Mutating a nanobody against a cyclic nucleotide-binding domain-containing protein

The target is a cyclic nucleotide-binding domain-containing protein from Roseobacteraceae.

Target sequence, possibly a single domain: MPNDSFKDFATSLYSPAERIEEIIPDDLTDLAHVTRALNVSVAGTVRVITAGGDESDVFIAAGVPFPLRVTRVLATGTSATGIRGLY

Starting nanobody, numbered sequentially rather than by an antibody scheme: QVQLQESGGGLVAAGGSLRLSCAASGNDYGIFVAGWYRQAPGKERELVASITGSSLTNYADSVKGRFTISRDNAKNTVYLAMASLKPEDTAVYYCAADFRPRGGRSYDGPPSPVYWGQGTQVTVSS

Computed backbone of the complex, before any changes:
Amino acid sequence: MPNDSFKDFATSLYSPAERIEEIIPDDLTDLAHVTRALNVSVAGTVRVITAGGDESDVFIAAGVPFPLRVTRVLATGTSATGIRGLY
Amino acid sequence: QVQLQESGGGLVAAGGSLRLSCAASGNDYGIFVAGWYRQAPGKERELVASITGSSLTNYADSVKGRFTISRDNAKNTVYLAMASLKPEDTAVYYCAADFRPRGGRSYDGPPSPVYWGQGTQVTVSS
Repeated sequence: MPNDSFKDFATSLYSPAERIEEIIPDDLTDLAHVTRALNVSVAGTVRVITAGGDESDVFIAAGVPFPLRVTRVLATGTSATGIRGLY
Repeated sequence: QVQLQESGGGLVAAGGSLRLSCAASGNDYGIFVAGWYRQAPGKERELVASITGSSLTNYADSVKGRFTISRDNAKNTVYLAMASLKPEDTAVYYCAADFRPRGGRSYDGPPSPVYWGQGTQVTVSS
């Protein structure tokens, strides 16, 4: 195990994410964790419900972390694939 | 405290029509995202149709062109109009939805957890 120079630091809103999960879009299933960012393998629209309660979409380029706190990724209105939540 | 009640199921001949209703109890919370699911004996539950808070809709391939999901926010109710019914549509139909406070602004925070109704039987005779 590599040493973690930051293990004793509290996580803040600007801290790098420490966890990642694959997201299967679903209109009626919340994510297990609110994201700090999304990442996609294939660019496209991602329709979401945000932590602030907005239902809308964003276009996300492939391979770029898109900072957004998301509670659900909808199947309806999502064209991007390979979606991952960073948190 | 919020409950979903399905109605409109029953026995119908092949080629017939039914309309399912899913009504939410109470005046304080409105349906936000909703869906109809079905489960036939010995099969896994599957999504039939969904409708988002912005009224975007999605359908399973097996029901496209025959089923229509809609909502009436004033009645706090979601509908599934089923036409050209086939014996393969025989299942228990469940409504699922989450909620927002009624009369709230769009920035009132995240919706509630998803709730499920008890189900209504649809039987299509050949």

All structures and outcomes here are computed predictions, plausible but untested by experiment.

Trial 1. Rate S54→G with D98→E in the starting nanobody: helps, hurts, or neutral?

Prediction: Hurts badly. Originally, binder S54 in CDR2 hydrogen-bonds to target R47 and E55, while binder D98 in CDR3 forms a salt bridge with target R72. Glycine removes the hydroxyl and glutamate lengthens the acid. Either could be why the variant has no reliable docking position. The start remains the running best.

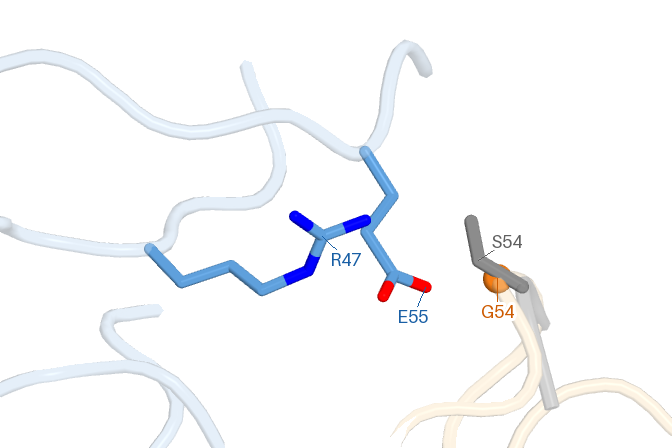
S54→G beside target R47 and E55, with the old side chain gray, the new one orange and target residues blue. Dashes in these pictures mark polar contacts in a single prediction; some don't hold up in repeat predictions, and the text doesn't count them.

Trial 2. True or false: the variant with S106→L, P110→I and S112→Q would outperform the running best.

Prediction: False, the two would roughly tie. These CDR3 positions have little or no target contact beforehand, and none of the replacements finds a lasting partner. Binder Y107 moves from target D54 to G52, and binder P111 leaves target I49, apparently at little cost. The mutations are not kept.

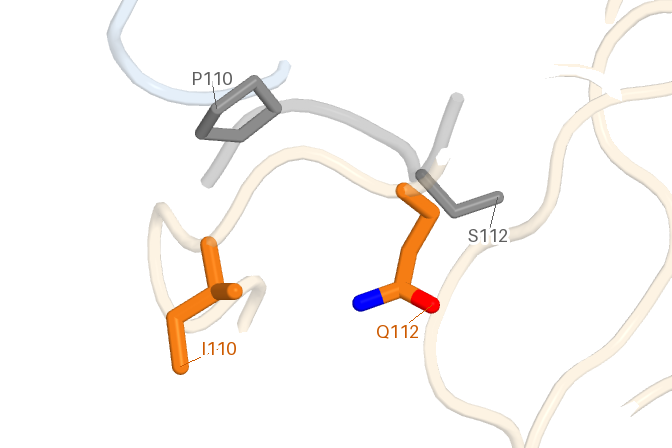
P110→I and S112→Q, with the old binder overlaid on the new pose and no target residue near enough to draw.

Trial 3. Would V33→D, S50→L and G109→T together help or hurt the interaction?

Prediction: Hurt severely, leaving no convincing complex. In the running best, V33 in CDR1 rests against target D27 and L28, and binder S50 hydrogen-bonds to that same D27. An aspartate at 33 would put acid beside acid, a plausible cause, though the bulkier residues at 50 and 109 may contribute.

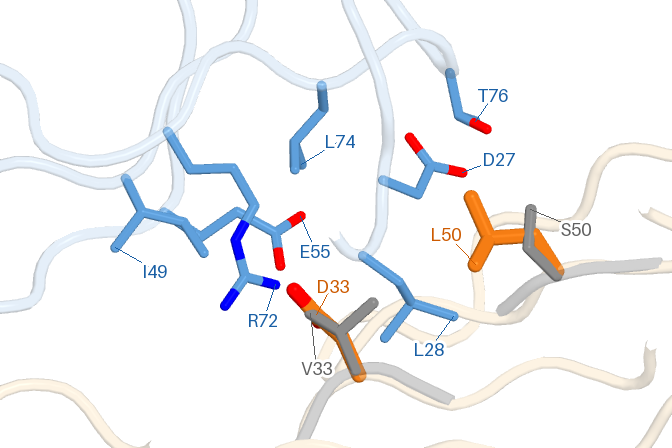
V33→D and S50→L overlaid on the earlier pose, near target D27, L28 and T76.

Trial 4. Rate A96→Y: helps, hurts, or neutral?

Prediction: Hurts greatly. Binder A96, at the base of CDR3, only grazes target L28. With tyrosine there is no dependable binding arrangement, which suggests too little room for an aromatic ring.

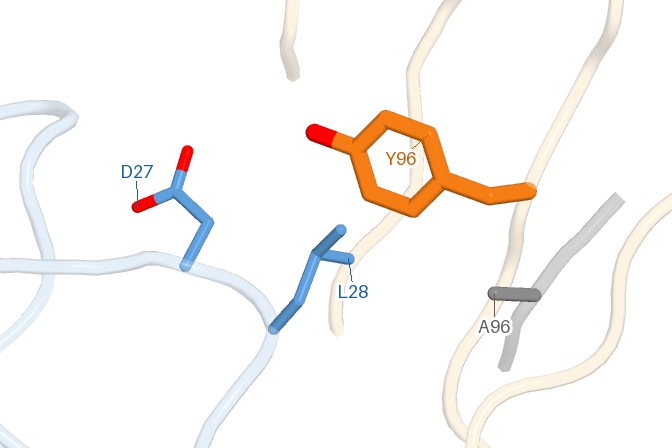
A96→Y near target D27 and L28.

Trial 5. True or false: combining A34→T, G35→P and L56→G would beat the running best.

Prediction: False, it would fall far short, with no trustworthy pose. Binder A34 and G35 in CDR1 lie at the edge of target L28, and binder L56 leans on target R47. Proline may distort the backbone, and glycine gives up leucine's packing surface, but the effects cannot be separated.

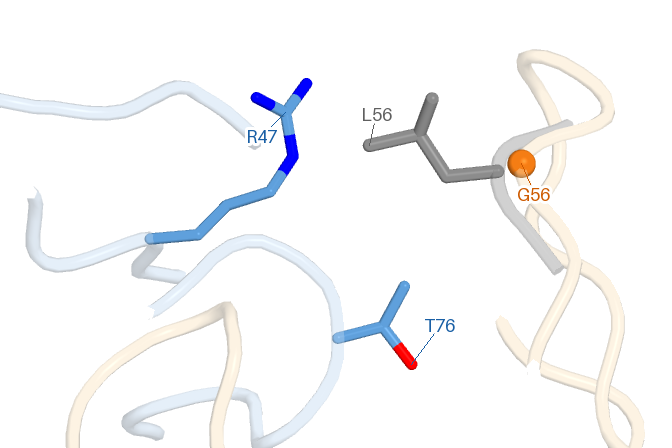
L56→G overlaid on the earlier pose, with target R47 and T76.

Trial 6. Would V33→Y, S54→R and Y107→S help or hurt?

Prediction: Hurt heavily, and the nanobody no longer docks convincingly. Tyrosine may crowd target D27 and L28 where valine fits. Binder 54 also loses its hydroxyl, and binder 107 loses the ring that meets target D54, so no single mutation takes the blame.

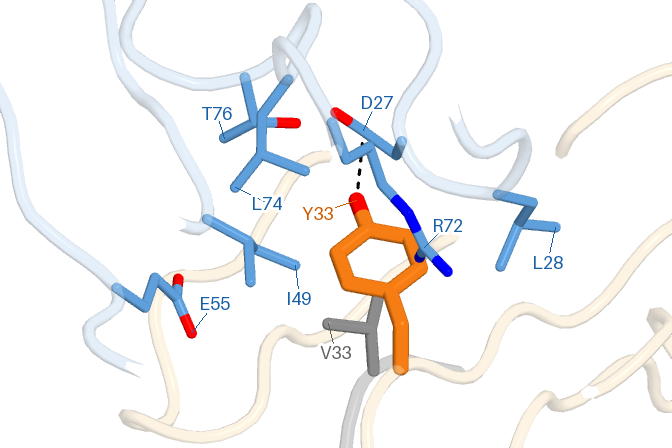
V33→Y among target residues including D27, L28 and R72.

Trial 7. Rate D98→T, Y107→W and S112→R together: helps, hurts, or neutral?

Prediction: Helps, and all three CDR3 mutations enter the running best. Binder T98 trades the salt bridge to target R72 for a hydrogen bond, and nestles against target L28 and R72. The ring at binder 107 now lies on target G53 instead of D54.

Binder R112 reaches the target where serine has no steady partner, making a salt bridge and a backbone hydrogen bond with target D30 and a hydrogen bond with target T71. Together, these gains seem to outweigh its closeness to the positive target R72 and the contacts lost as the pose shifts, including binder R100's hydrogen bond to target G53.

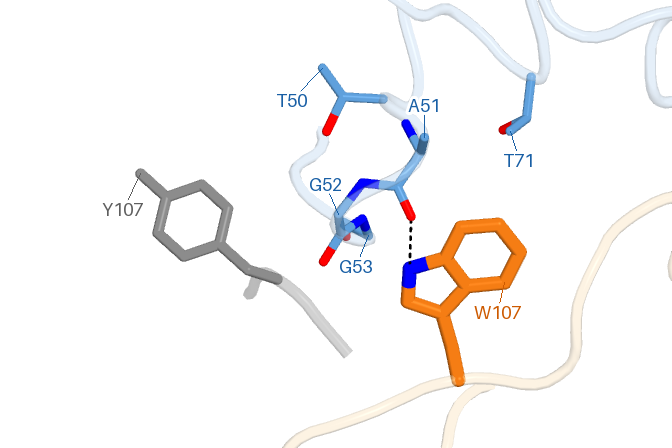
Y107→W near target A51, G52 and G53, with the old binder overlaid on the new pose.

Trial 8. True or false: the variant with V33→A, S54→R and P110→S would outperform the running best.

Prediction: False, it would underperform. Binder A33 scarcely reaches target D27 and L28, and binder Y37 in the framework loses that leucine too. Serine at 110 gives up proline's packing against target D30 and T71. Binder R54 keeps the backbone hydrogen bond to target E55 but loses serine's side-chain bonds. Thinner packing overall is a likely explanation.

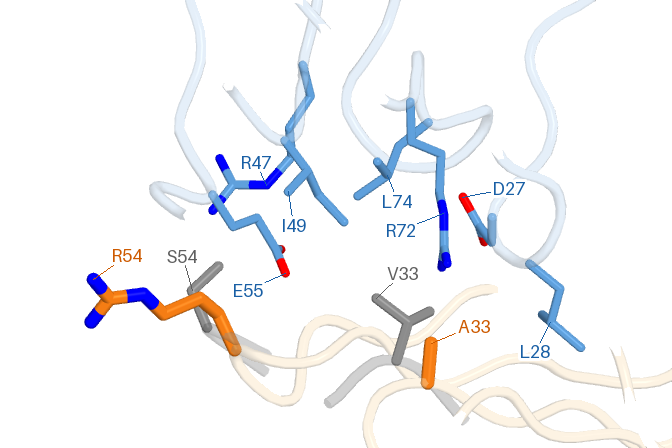
V33→A and S54→R with target D27, L28, R47 and E55.

Trial 9. Would F32→L with S54→R help or hurt?

Prediction: Neither, really, so the running best stands. Leucine at binder 32 in CDR1 still covers target I49 but no longer meets target E55, which binder R54 now lies against. Binder W107 gains a backbone hydrogen bond with target A51, while binder T98 slips off target L28. Gains and losses may cancel.

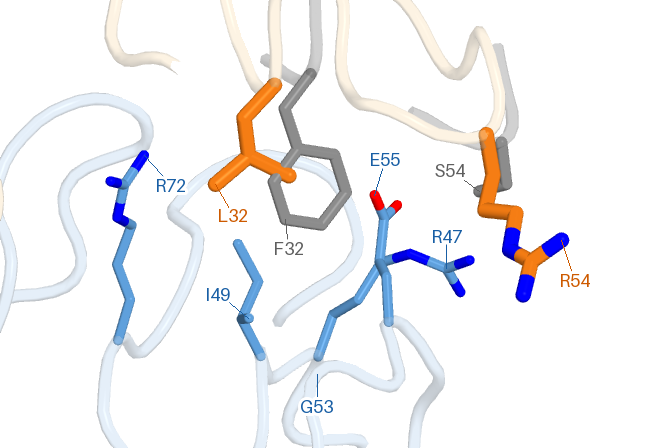
F32→L and S54→R near target R47, I49 and E55.

Trial 10. Rate G53→D: helps, hurts, or neutral?

Prediction: Hurts. This CDR2 position keeps its backbone hydrogen bond to target E55, but the new carboxylate sits close to that glutamate. Repulsion between the two negative charges is the likely cost.

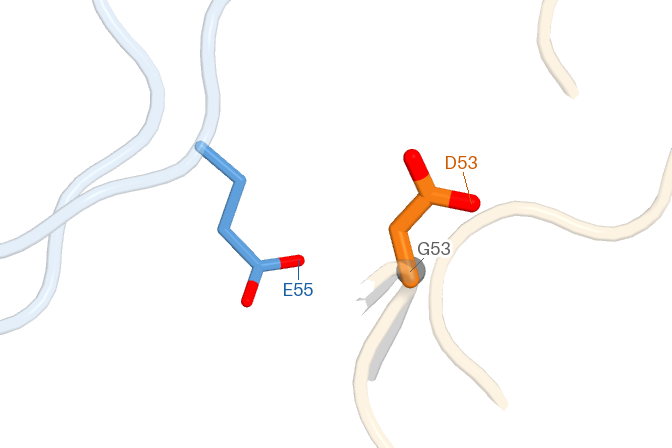
G53→D beside target E55.

Trial 11. True or false: the S50→V variant would bind better than the running best.

Prediction: True, it is expected to bind better, and V50 is carried forward. This CDR2 position exchanges hydrogen bonds to target D27 and T76 for packing against D27. Hydrogen bonds must repay the cost of shedding water, so a compact nonpolar group may be worth more here.

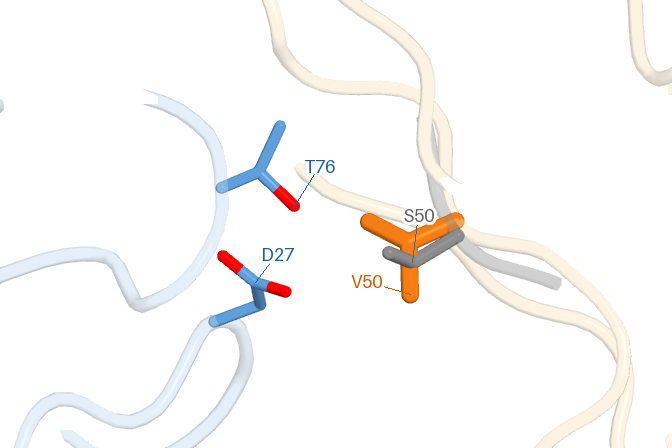
S50→V with target D27 and T76.

Trial 12. Would F32→L, V33→A and S54→R together help or hurt?

Prediction: Neither, really, and none is kept. Binder L32 retains target I49, and binder R54 lies along target E55. Binder A33 loosens its hold on target D27 and L28, while binder W107 again bonds to the backbone of target A51. Alanine is thus tolerable in this setting, which casts suspicion on P110→S in trial 8 without isolating it.

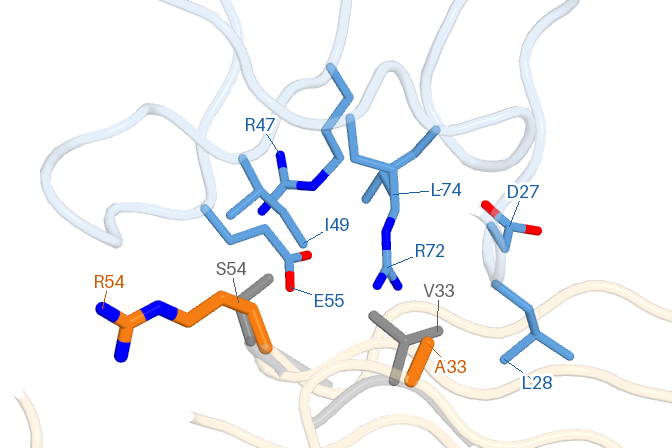
V33→A and S54→R near target D27, L28, R47 and E55.

Trial 13. Rate A34→R: helps, hurts, or neutral?

Prediction: Hurts sharply, with no credible complex. Binder A34 only brushes target L28, so lost contact explains little. A long, charged side chain may instead disturb the nanobody's own packing around CDR1.

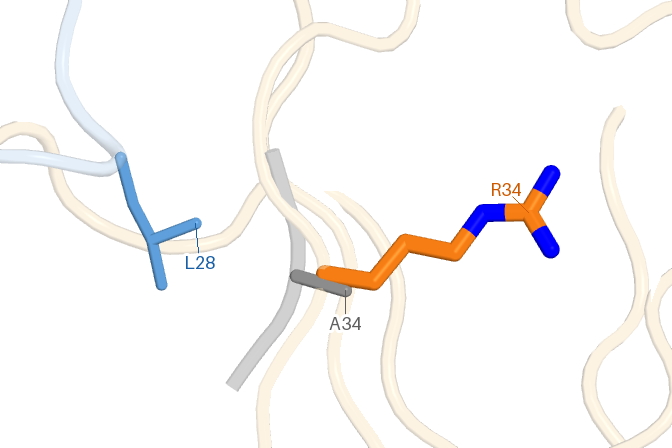
A34→R overlaid on the earlier pose, near target L28.

Trial 14. True or false: combining T57→A, N58→F and T98→I would beat the running best.

Prediction: False, it would do far worse, and its placement becomes uncertain. In the running best, N58 in CDR2 rests on target T76, which binder T57 just skims. Phenylalanine may be too large there, and isoleucine at 98 lacks the hydroxyl for bonding to target R72. Their shares of the loss are unknown.

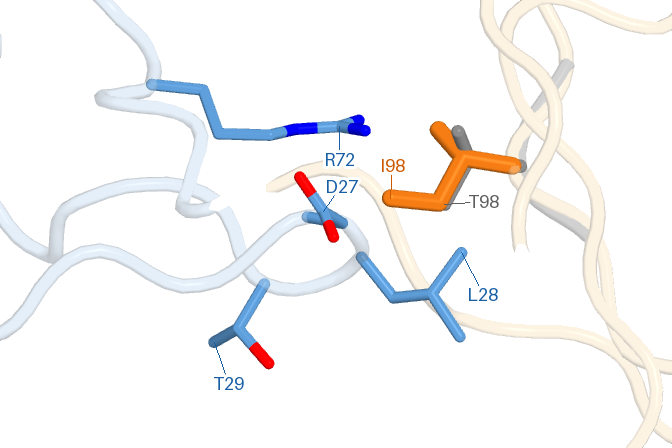
T98→I overlaid on the earlier pose, with target D27, L28, T29 and R72.

Trial 15. Would T98→H help or hurt the interaction?

Prediction: Hurt, by a wide margin. Yet histidine still meets target L28 and R72, keeps a hydrogen bond to R72 and adds one to the backbone of L28. The contacts do not explain this result, a reminder that more of them need not mean a better design.

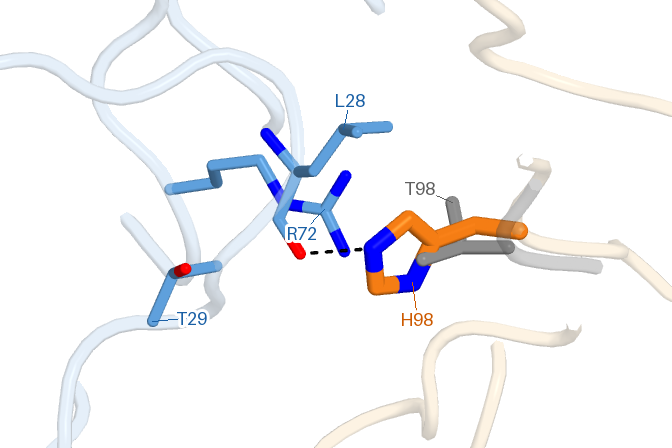
T98→H beside target L28, T29 and R72.

Trial 16. Rate G35→A with S54→R: helps, hurts, or neutral?

Prediction: Helps, and both join the running best. Binder A35 comes into light contact with target L28, which glycine does not steadily reach. Binder R54 replaces serine's side-chain hydrogen bonds to target R47 and E55 with packing on E55, and keeps the backbone bond. Alanine may fill a small gap and arginine may suit the nearby acid, but neither is tested alone.

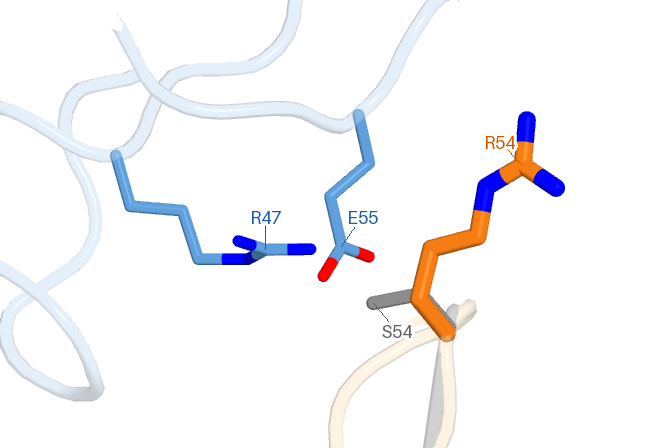
S54→R beside target R47 and E55.

Trial 17. True or false: the R112→S variant would outperform the running best.

Prediction: False, it would do worse. Serine loses the salt bridge to target D30 and the hydrogen bonds to target D30 and T71, and binder P110 comes away from target D30 and V34. Binder R100 regains its bond to target G53, evidently without making up the difference. This reversal isolates R112 and supports its part in the gain of trial 7.

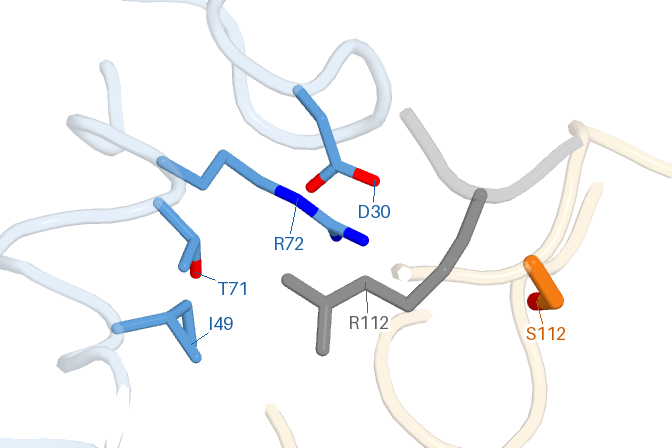
R112→S with target D30, I49, T71 and R72.

Trial 18. Would L56→Y with V114→L help or hurt?

Prediction: Hurt, so neither is kept. Both larger side chains retain their partners, target R47 for binder 56 and target L28 for binder 114. Elsewhere, binder F32, T98 and P110 lose packing against target E55, L28 and D30 respectively, suggesting that the added bulk nudges the surfaces out of fit.

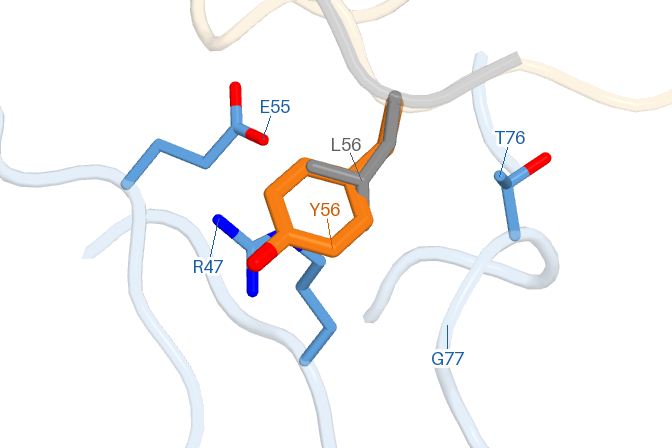
L56→Y near target R47, E55, T76 and G77.

The best design overall carries G35→A, S50→V, S54→R, D98→T, Y107→W and S112→R. It is predicted to be far better than the start, with a confidently modelled interface.

Final sequence: QVQLQESGGGLVAAGGSLRLSCAASGNDYGIFVAAWYRQAPGKERELVAVITGRSLTNYADSVKGRFTISRDNAKNTVYLAMASLKPEDTAVYYCAATFRPRGGRSWDGPPRPVYWGQGTQVTVSS

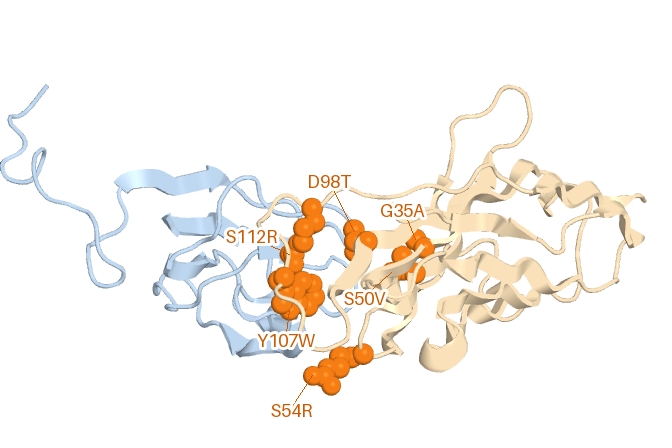
The whole final complex, with the target pale blue, the binder pale orange and side chains that differ from the start as orange spheres.

The predictions favor compact, mostly nonpolar side chains around target D27 and L28: binder V33, A35, V50 and V114, alongside framework Y37. At binder 98 they favor threonine, which both packs and hydrogen-bonds to target R72. Target I49 takes a hydrophobic partner at binder 32, apparently either phenylalanine or leucine.

In CDR2, the favored design holds target E55 through the hydroxyl of binder T52 and the backbone of binder G53 and R54, while binder L56 and N58 cover target R47 and T76. In CDR3, arginine at 112 is the best-supported choice, pairing with target D30. Binder P110 packs beside it, and binder W107 lays its ring over target G53.

The predictions argue against an acid at binder 53, large residues at 34 and 96, and histidine at 98. Less certainly, because the mutations come in groups, they also disfavor an acid or a ring at binder 33, proline at 35, and extra bulk at 56, 58 or 114.